The surface that the binder covers is a patchwork of helix, strand and loop, where nonpolar side chains lie among charged ones and exposed backbone groups. It belongs to the target, a response regulator from Rhizobium.

Target sequence: MQSDVYNDIPSQPYAAYPRVLLADPTQLAGGPMLTELNVCGLEVLAVGTVDEALSIVYDQHIDLALLELKFEDGDCLRLIAEIRKYNPRSRIVVHTLLADVRATVAVIKAGADDLLPKPLDAEFVVQFLVNGNRLGNNSLSSIPDVETVSRVHILTVFQWCNRNLLLASRQLCLHRRSLRRIMQRYRDEGVEDSDHLSGKSHRAWSPSQQLESG

The starting design is a helical minibinder of 69 residues: DERRKRLQFYYAEAYRMYFDVVKRSKDPEDRKKAFSLLQSFLSYFRKNPGEDLEKALEELRKKFEEILR

Here is the predicted structure of the unmutated complex.
């Protein structure tokens, strides 16, 4: 029996809603990281300890992992190894204040794909997690089907990118042309209420973004 | 706002290059050189806010490639 074939997630390229393990004691419910992950249509499993994260890894399939390095109950090294063992095609990113050579080597040897420093905006971190080295390159066959992404989600991401079609398409894992067609369809349907917030507009909620108004 | 996103890209790309060098390096001393090089770039980055760091990032990439030879 192959669990990948019988899991809730198809054995085909990722569905529209990949499952993310967010293991970071500093990422609170309602905080910018969880908010951004939910806006992108990701199913988020958020925990604050290594033991909690391991329980999830043993019980559920994980497509993406965003991990801190240090927890009260240890470091993420065994967690990385267990994620890789049970989810060999997962993408594992460590996001931490620590960047010394010993930590970097240990994270690599444990099986992580990438390391990001803190602080970075949640929007950037989530985009990096979802697209990785594929920013500006849409050759990935696991790009979610646009029809399964909610209209609200697409419009929110578009507005968050200041209505920049290229940036929004990258965030949504869509080709720029595909997003252009979707936005034209929404315009034809009369969905335009967020179009003119650009003057003194509400930015996407992020405490770290309030001081950098561009 | 677009400039802020570009600066974050340069910052993250520098870390990615460093991570790749450490991942591919066979020599512990080359790994230390890569870390020192990253720290030098980040120090320059912090001291020059608002500058377009594209040229500095290109120089960083070249120096990382030299370490991997």
């Amino acid at each position: 029996m192959q669990s990948d074939v019988y899991n809730d997630i198809p054995s085909q390229p990722y569905a529209a809603y990949p499952r993310v393990l967010l293991a970071d004691p500093t990422q609170l419910a309602g905080g910018p990281m969880l908010t951004e992950l939910n806006v992108c249509g990701l199913e988020v499993l958020a925990v604050g300890t290594v033991d909690e994260a391991l329980s999830i890894v043993y019980d559920q399939h994980i497509d993406l992992a965003l991990l801190e390095l240090k927890f009260e109950d240890g470091d993420c090294l065994r967690l990385i190894a267990e994620i890789r063992k049970y989810n060999p095609r997962s993408r594992i990113v460590v996001h931490t204040l620590l960047a010394d050579v010993r930590a970097t080597v240990a994270v690599i040897k444990a099986g992580a794909d990438d390391l990001l420093p803190k602080p970075l905006d949640a929007e950037f971190v989530v985009q990096f997690l979802v697209n990785g080295n594929r920013l500006g390159n849409n050759s990935l066959s696991s790009i979610p089907d646009v029809e399964t992404v909610s209209r609200v989600h697409i419009l929110t991401v578009f507005q968050w990118c200041n209505r920049n079609l290229l940036l929004a398409s990258r965030q949504l894992c869509l080709h720029r042309r595909s997003l252009r067609r979707i936005m034209q369809r929404y315009r034809d349907e009369g969905v335009e209420d967020s179009d003119h917030l650009s003057g003194k507009s509400h930015r996407a909620w992020s405490p770290s973004q309030q001081l950098e108004s561009g | 706002d677009e400039r802020r996103k570009r600066l974050q890209f340069y910052y993250a790309e520098a870390y990615r290059m460093y991570f790749d060098v450490v991942k591919r390096s066979k020599d512990p001393e080359d790994r230390k050189k890569a870390f020192s090089l990253l720290q030098s770039f980040l120090s320059y980055f912090r001291k020059n806010p608002g500058e377009d760091l594209e040229k500095a990032l290109e120089e960083l990439r070249k120096k990382f490639e030299e370490i991997l030879r």

Every structure here, and every gain, loss or lack of change in binding, is a computational estimate and not a measurement. At the outset, the binder cannot be placed on the target with confidence.

Under the first step, Y11R+S40E, predicted binding is improved. A definite pose emerges: binder Arg11, in helix 1, rests on target Pro117 and hydrogen-bonds to the backbone of Lys118 and Pro119. Binder Glu40, in helix 2, meets target Trp205 and Pro207 and hydrogen-bonds to the Ser208 backbone. Long polar side chains plausibly suit these exposed backbone groups, though neither mutation is tested alone. Both are kept.

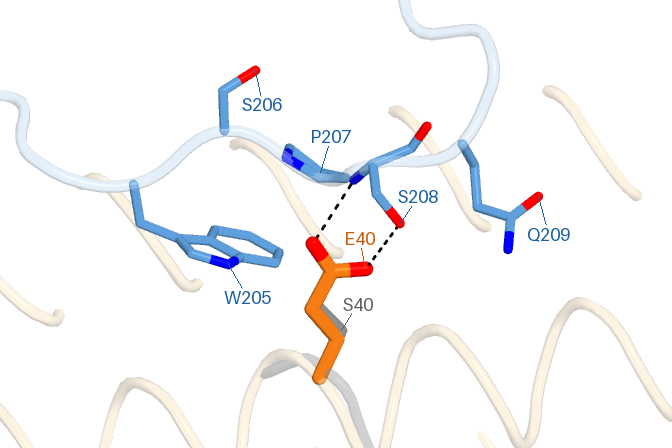
S40E near target Trp205, Pro207 and Ser208, with the old side chain gray, the new one orange and target residues blue. Here and below, any dashes link polar atoms that lie close in one sampled model; only those that persist from model to model count as bonds in the text.

Judged against the best design so far, the R3E+R31I variant's modelled hold is looser. Binder Arg3, in helix 1, has no lasting partner, while Arg31, in helix 2, leans on target Val105. The variant has no reliable pose, so blame cannot be assigned, and both arginines stay.

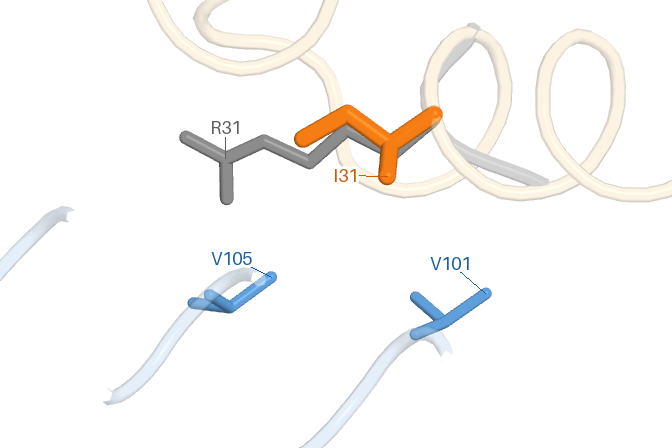
R31I overlaid on the earlier pose, beside target Val101 and Val105.

For R6N, the prediction is greatly impaired binding. Binder Arg6, in helix 1, makes no steady contact, so contacts do not explain why the pose becomes uncertain. Asparagine's poor helix-forming tendency is one possible cause. Arg6 stays.

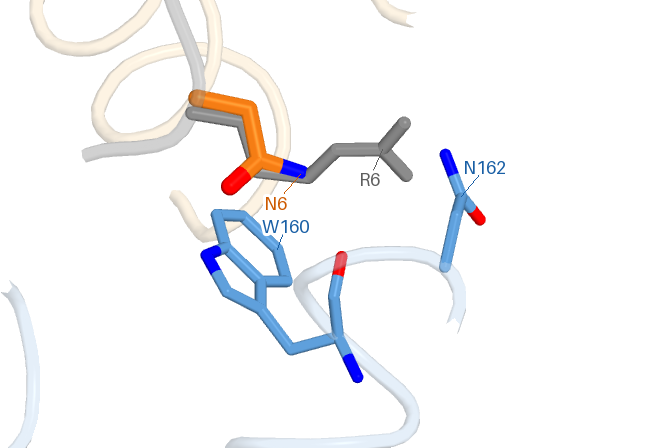
R6N overlaid on the earlier pose, with target Trp160 and Asn162.

R3E+R11F+F41A is expected to lower affinity and is dropped. No clear pose remains. Phenylalanine cannot supply binder Arg11's hydrogen bonds to the target backbone, and alanine removes the helix 2 ring that lies against target Trp205. Either loss could matter, as could the charge reversal at binder position 3.

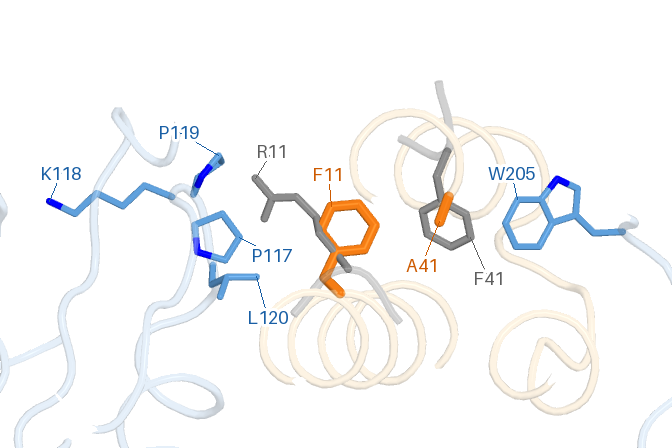
R11F+F41A with target Pro117, Lys118, Pro119 and Trp205.

With E54M+L60V applied in helix 3, binding is presumably maintained. Binder Met54 reaches target His153, where glutamate has no steady partner, but Val60 gives up leucine's contact with target Trp205. The pose shifts, and binder Glu40, Phe41 and Tyr44 also lose their packing against that tryptophan. Gains and losses may cancel, and neither mutation is adopted.

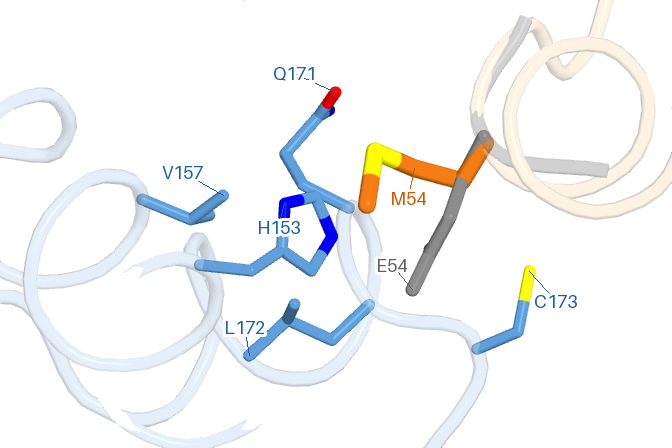
E54M in the new pose, near target His153 and Val157.

Computed binding under K5G is impaired. Binder Lys5, in helix 1, forms a salt bridge with target Glu123, and with glycine the placement becomes uncertain. Losing the charge pair is a likely cause, although glycine may also loosen the helix. Lys5 stays.

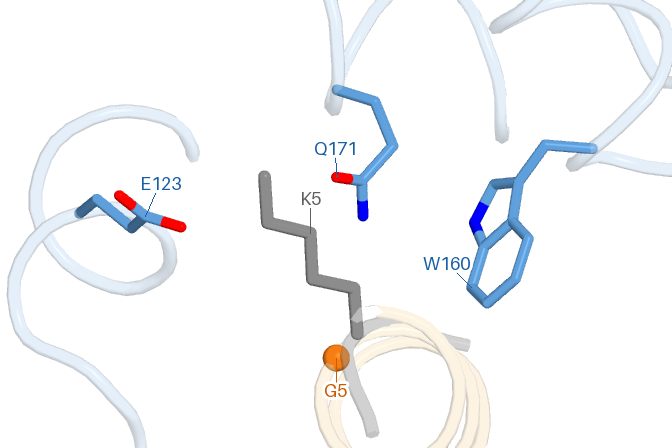
K5G overlaid on the earlier pose, with target Glu123, Trp160 and Gln171.

Against the best design so far, Y15N+Y18L has a far looser predicted hold. In helix 1, binder Tyr15 covers target Ala99 and Pro117, while binder Tyr18 both touches and hydrogen-bonds to target Thr104. Removing both rings may strip away too much packing surface. The variant finds no dependable pose and is set aside.

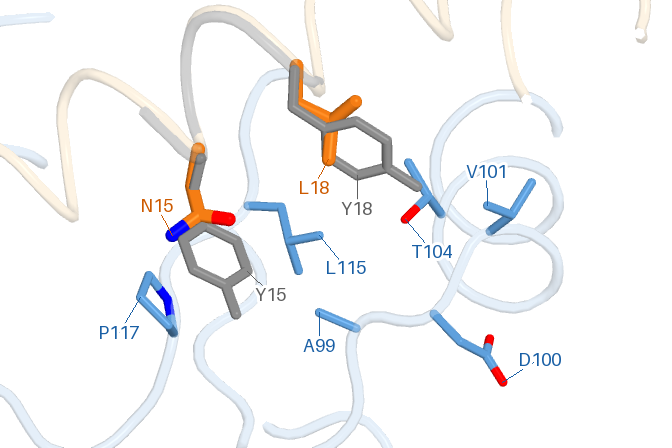
Y15N+Y18L overlaid on the earlier pose, with target Ala99, Thr104 and Pro117.

The computed result for F35R is severely impaired binding. Binder Phe35, in helix 2, sits against target Asp100 and Val101. Arginine might seem a good partner for the aspartate, yet no trustworthy pose survives, suggesting that this spot prefers a nonpolar ring to a complementary charge. Phe35 stays.

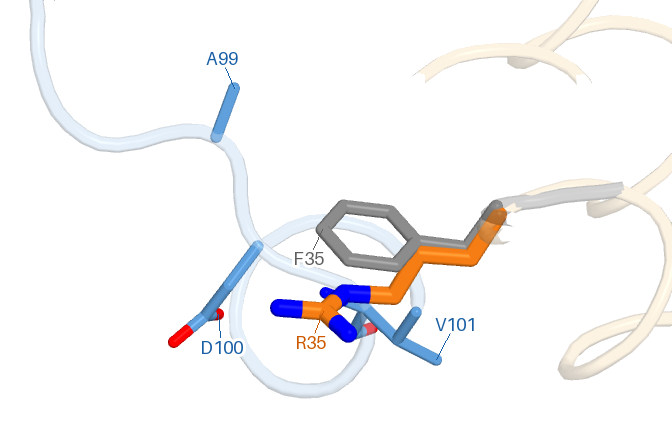
F35R overlaid on the earlier pose, beside target Ala99, Asp100 and Val101.

R6P+Q8E is expected to lower affinity sharply. Binder Gln8, in helix 1, nestles against target Leu120 and Asp121, hydrogen-bonding to the aspartate's side chain and backbone. Glutamate would bring like charges together, and proline at binder position 6 could disrupt the helix. Either might explain the unresolved pose, and both are discarded.

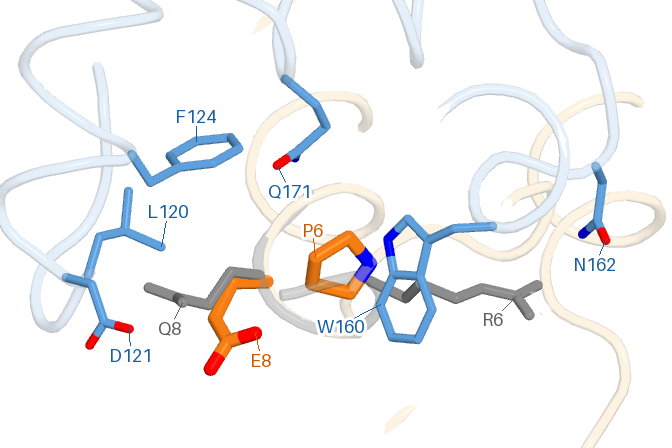
R6P+Q8E overlaid on the earlier pose, with target Leu120, Asp121 and Trp160.

With Q8M+K23V+Y44F applied, binding is presumably much reduced. Methionine cannot reproduce binder Gln8's hydrogen bonds. Valine lacks the reach of binder Lys23, in helix 1, which contacts target Ile108 and the Asp113 backbone. Binder Tyr44, beside target Trp205, loses its hydroxyl. The pose is uncertain, the effects cannot be separated, and nothing is kept.

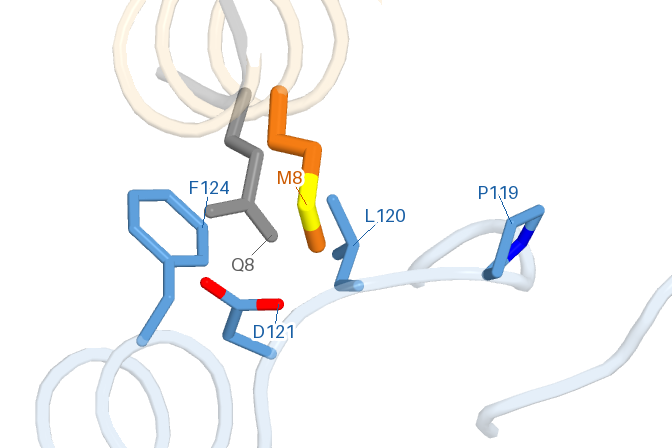
Q8M overlaid on the earlier pose, near target Leu120, Asp121 and Phe124.

Predicted binding under Y15V+M17L+Y18F is greatly improved. The binder adopts a different pose. Its Val15 fits against target Leu98, Leu115 and Pro117, replacing tyrosine's contacts with Ala99 and Pro117. Binder Phe18 gives up the hydrogen bond to target Thr104 but still touches it and adds Ile108. Binder position 17 has no steady partner before or after. Shedding polar hydroxyls may suit this hydrophobic patch, but credit belongs to the set, which is carried forward.

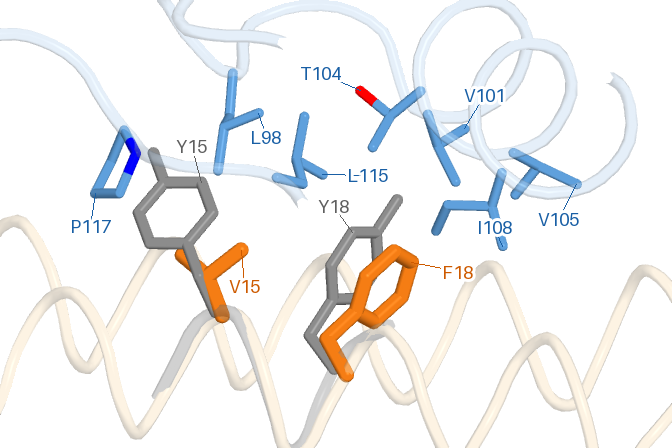
Y15V+Y18F in the new pose, with target Leu98, Thr104, Ile108, Leu115 and Pro117.

Compared with that new best design, Q8L+K32V+E54W holds far more loosely in the model. Binder Lys32 and Glu54 only graze target Val101 and Leu140, respectively, whereas binder Gln8 now touches target Phe124 as well as bonding to Asp121. Leucine's inability to make those bonds is a plausible, unisolated reason that no clear pose forms. The set is dropped.

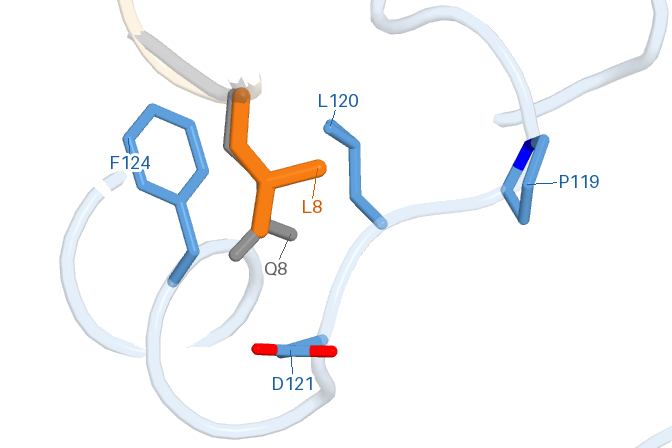
Q8L overlaid on the earlier pose, near target Leu120, Asp121 and Phe124.

For F9Y+R11K+V15Y, the model gives strongly impaired binding. Beforehand, binder Phe9 rests on target Pro144, and binder Arg11 merely brushes target Pro117 through Pro119. Tyrosine at binder position 15, accommodated in the older pose, may be too bulky for valine's place in the newer one. With no reliable placement and two other mutations present, this remains a guess. None is retained.

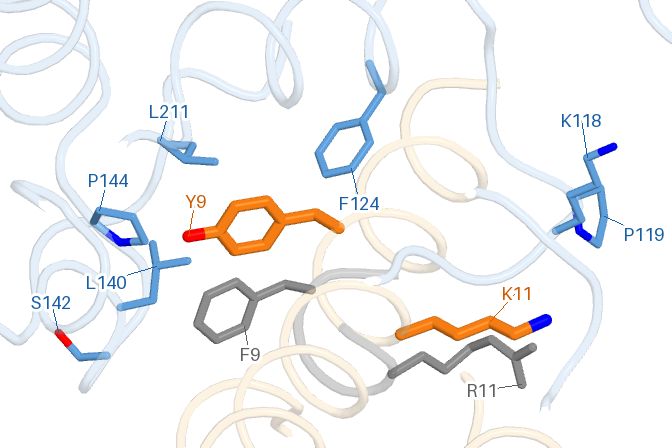
F9Y+R11K with target Lys118, Pro119 and Pro144.

R31W is expected to raise affinity. Binder Arg31 touches target Val105 but sits near the like charge of Lys109, whereas tryptophan lies against both. This lone mutation probably trades repulsion for packing. Elsewhere, binder Phe9 gains contact with target Gly136, and binder Val22 with target Lys109. Binder Arg16 hydrogen-bonds to target Asn133 and escapes the like charge of Arg134. Trp31 is kept.

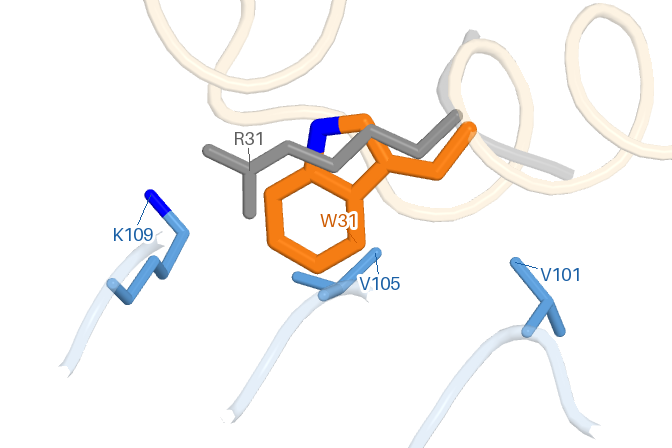
R31W beside target Val101, Val105 and Lys109.

With V21F+F45I+E51G applied, binding is presumably enhanced. These binder positions lie in helix 1, helix 2 and a loop, respectively, and none steadily touches the target before or after. The pose shifts, but direct contacts do not explain the gain. All three mutations are carried forward.

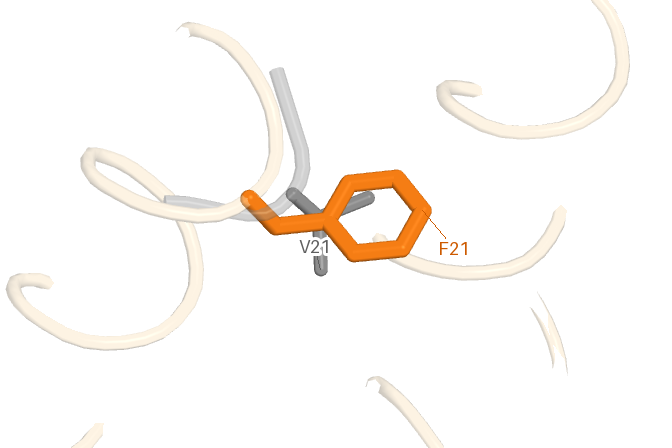
V21F, with no target residue close enough to be drawn.

Modelled binding under R11E+V15F+W31V is heavily impaired. Binder Glu11 loses arginine's hydrogen bond to the target Lys118 backbone and only skims Leu120. Binder Val31 scarcely reaches target Val101 and Val105, leaving Lys109 behind. Binder Phe15 keeps valine's partners and adds target Leu116, yet the pose shifts: binder Phe19 leaves target Leu115, binder Phe35 leaves target Ala99, and binder Val22 loses its backbone hydrogen bond to target Lys109. A local gain can thus accompany a wider loss, and this step is rejected.

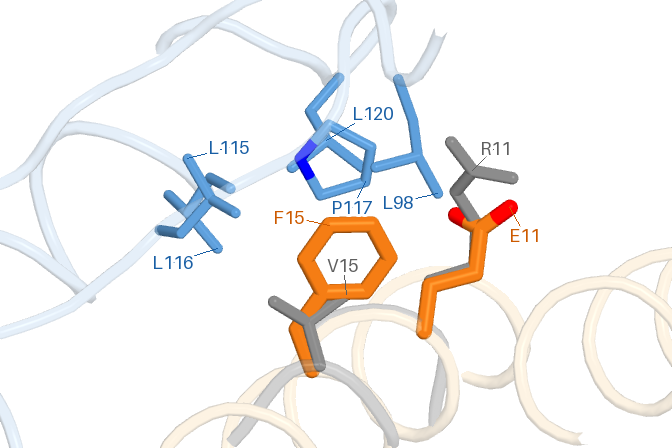
R11E+V15F in the new pose, with target Leu98, Leu115, Leu116, Pro117 and Leu120.

The best design overall carries Y11R+Y15V+M17L+Y18F+V21F+R31W+S40E+F45I+E51G. It has a confidently modelled interface and is predicted to bind far better than the start.

Its sequence is: DERRKRLQFYRAEAVRLFFDFVKRSKDPEDWKKAFSLLQEFLSYIRKNPGGDLEKALEELRKKFEEILR

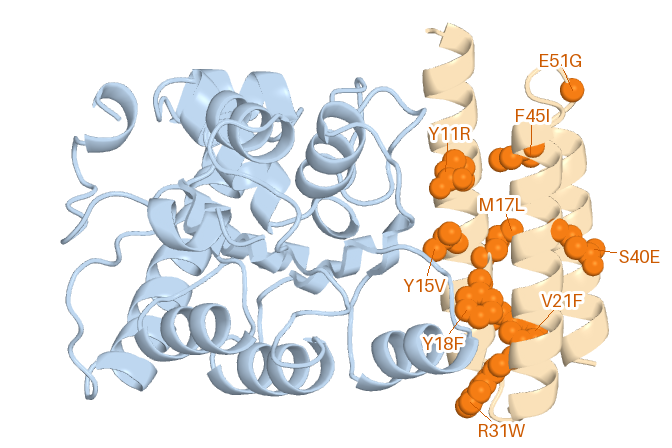
The whole final complex, with the target pale blue, the binder pale orange and side chains that differ from the start as orange spheres.

The predictions favor a nonpolar binder face with polar anchors beside it. On helix 1, compact Val15 fits target Leu98, Leu115 and Pro117, while binder Phe18, Phe19 and Val22 gather around target Ile108, and small binder Ala12 meets target Phe124. On helix 2, aromatic rings are favored: Trp31 over target Val105 and Lys109, and Phe35 along target Leu98 to Val101 and Thr104. These two have the clearest support, from single mutations.

Among the anchors, the predictions favor binder Gln8 bonding to target Asp121 and binder Arg11 reaching the target Lys118 backbone. Binder Arg4 and Arg16, never varied, form salt bridges with target Asp121 and Asp114, respectively. The predictions disfavor arginine at binder positions 31 and 35, and poor helix formers early in helix 1. Less certainly, because the mutations come in groups, they also argue against replacing Gln8 or Arg11, putting a branched aliphatic residue at position 31, or returning a large ring to position 15.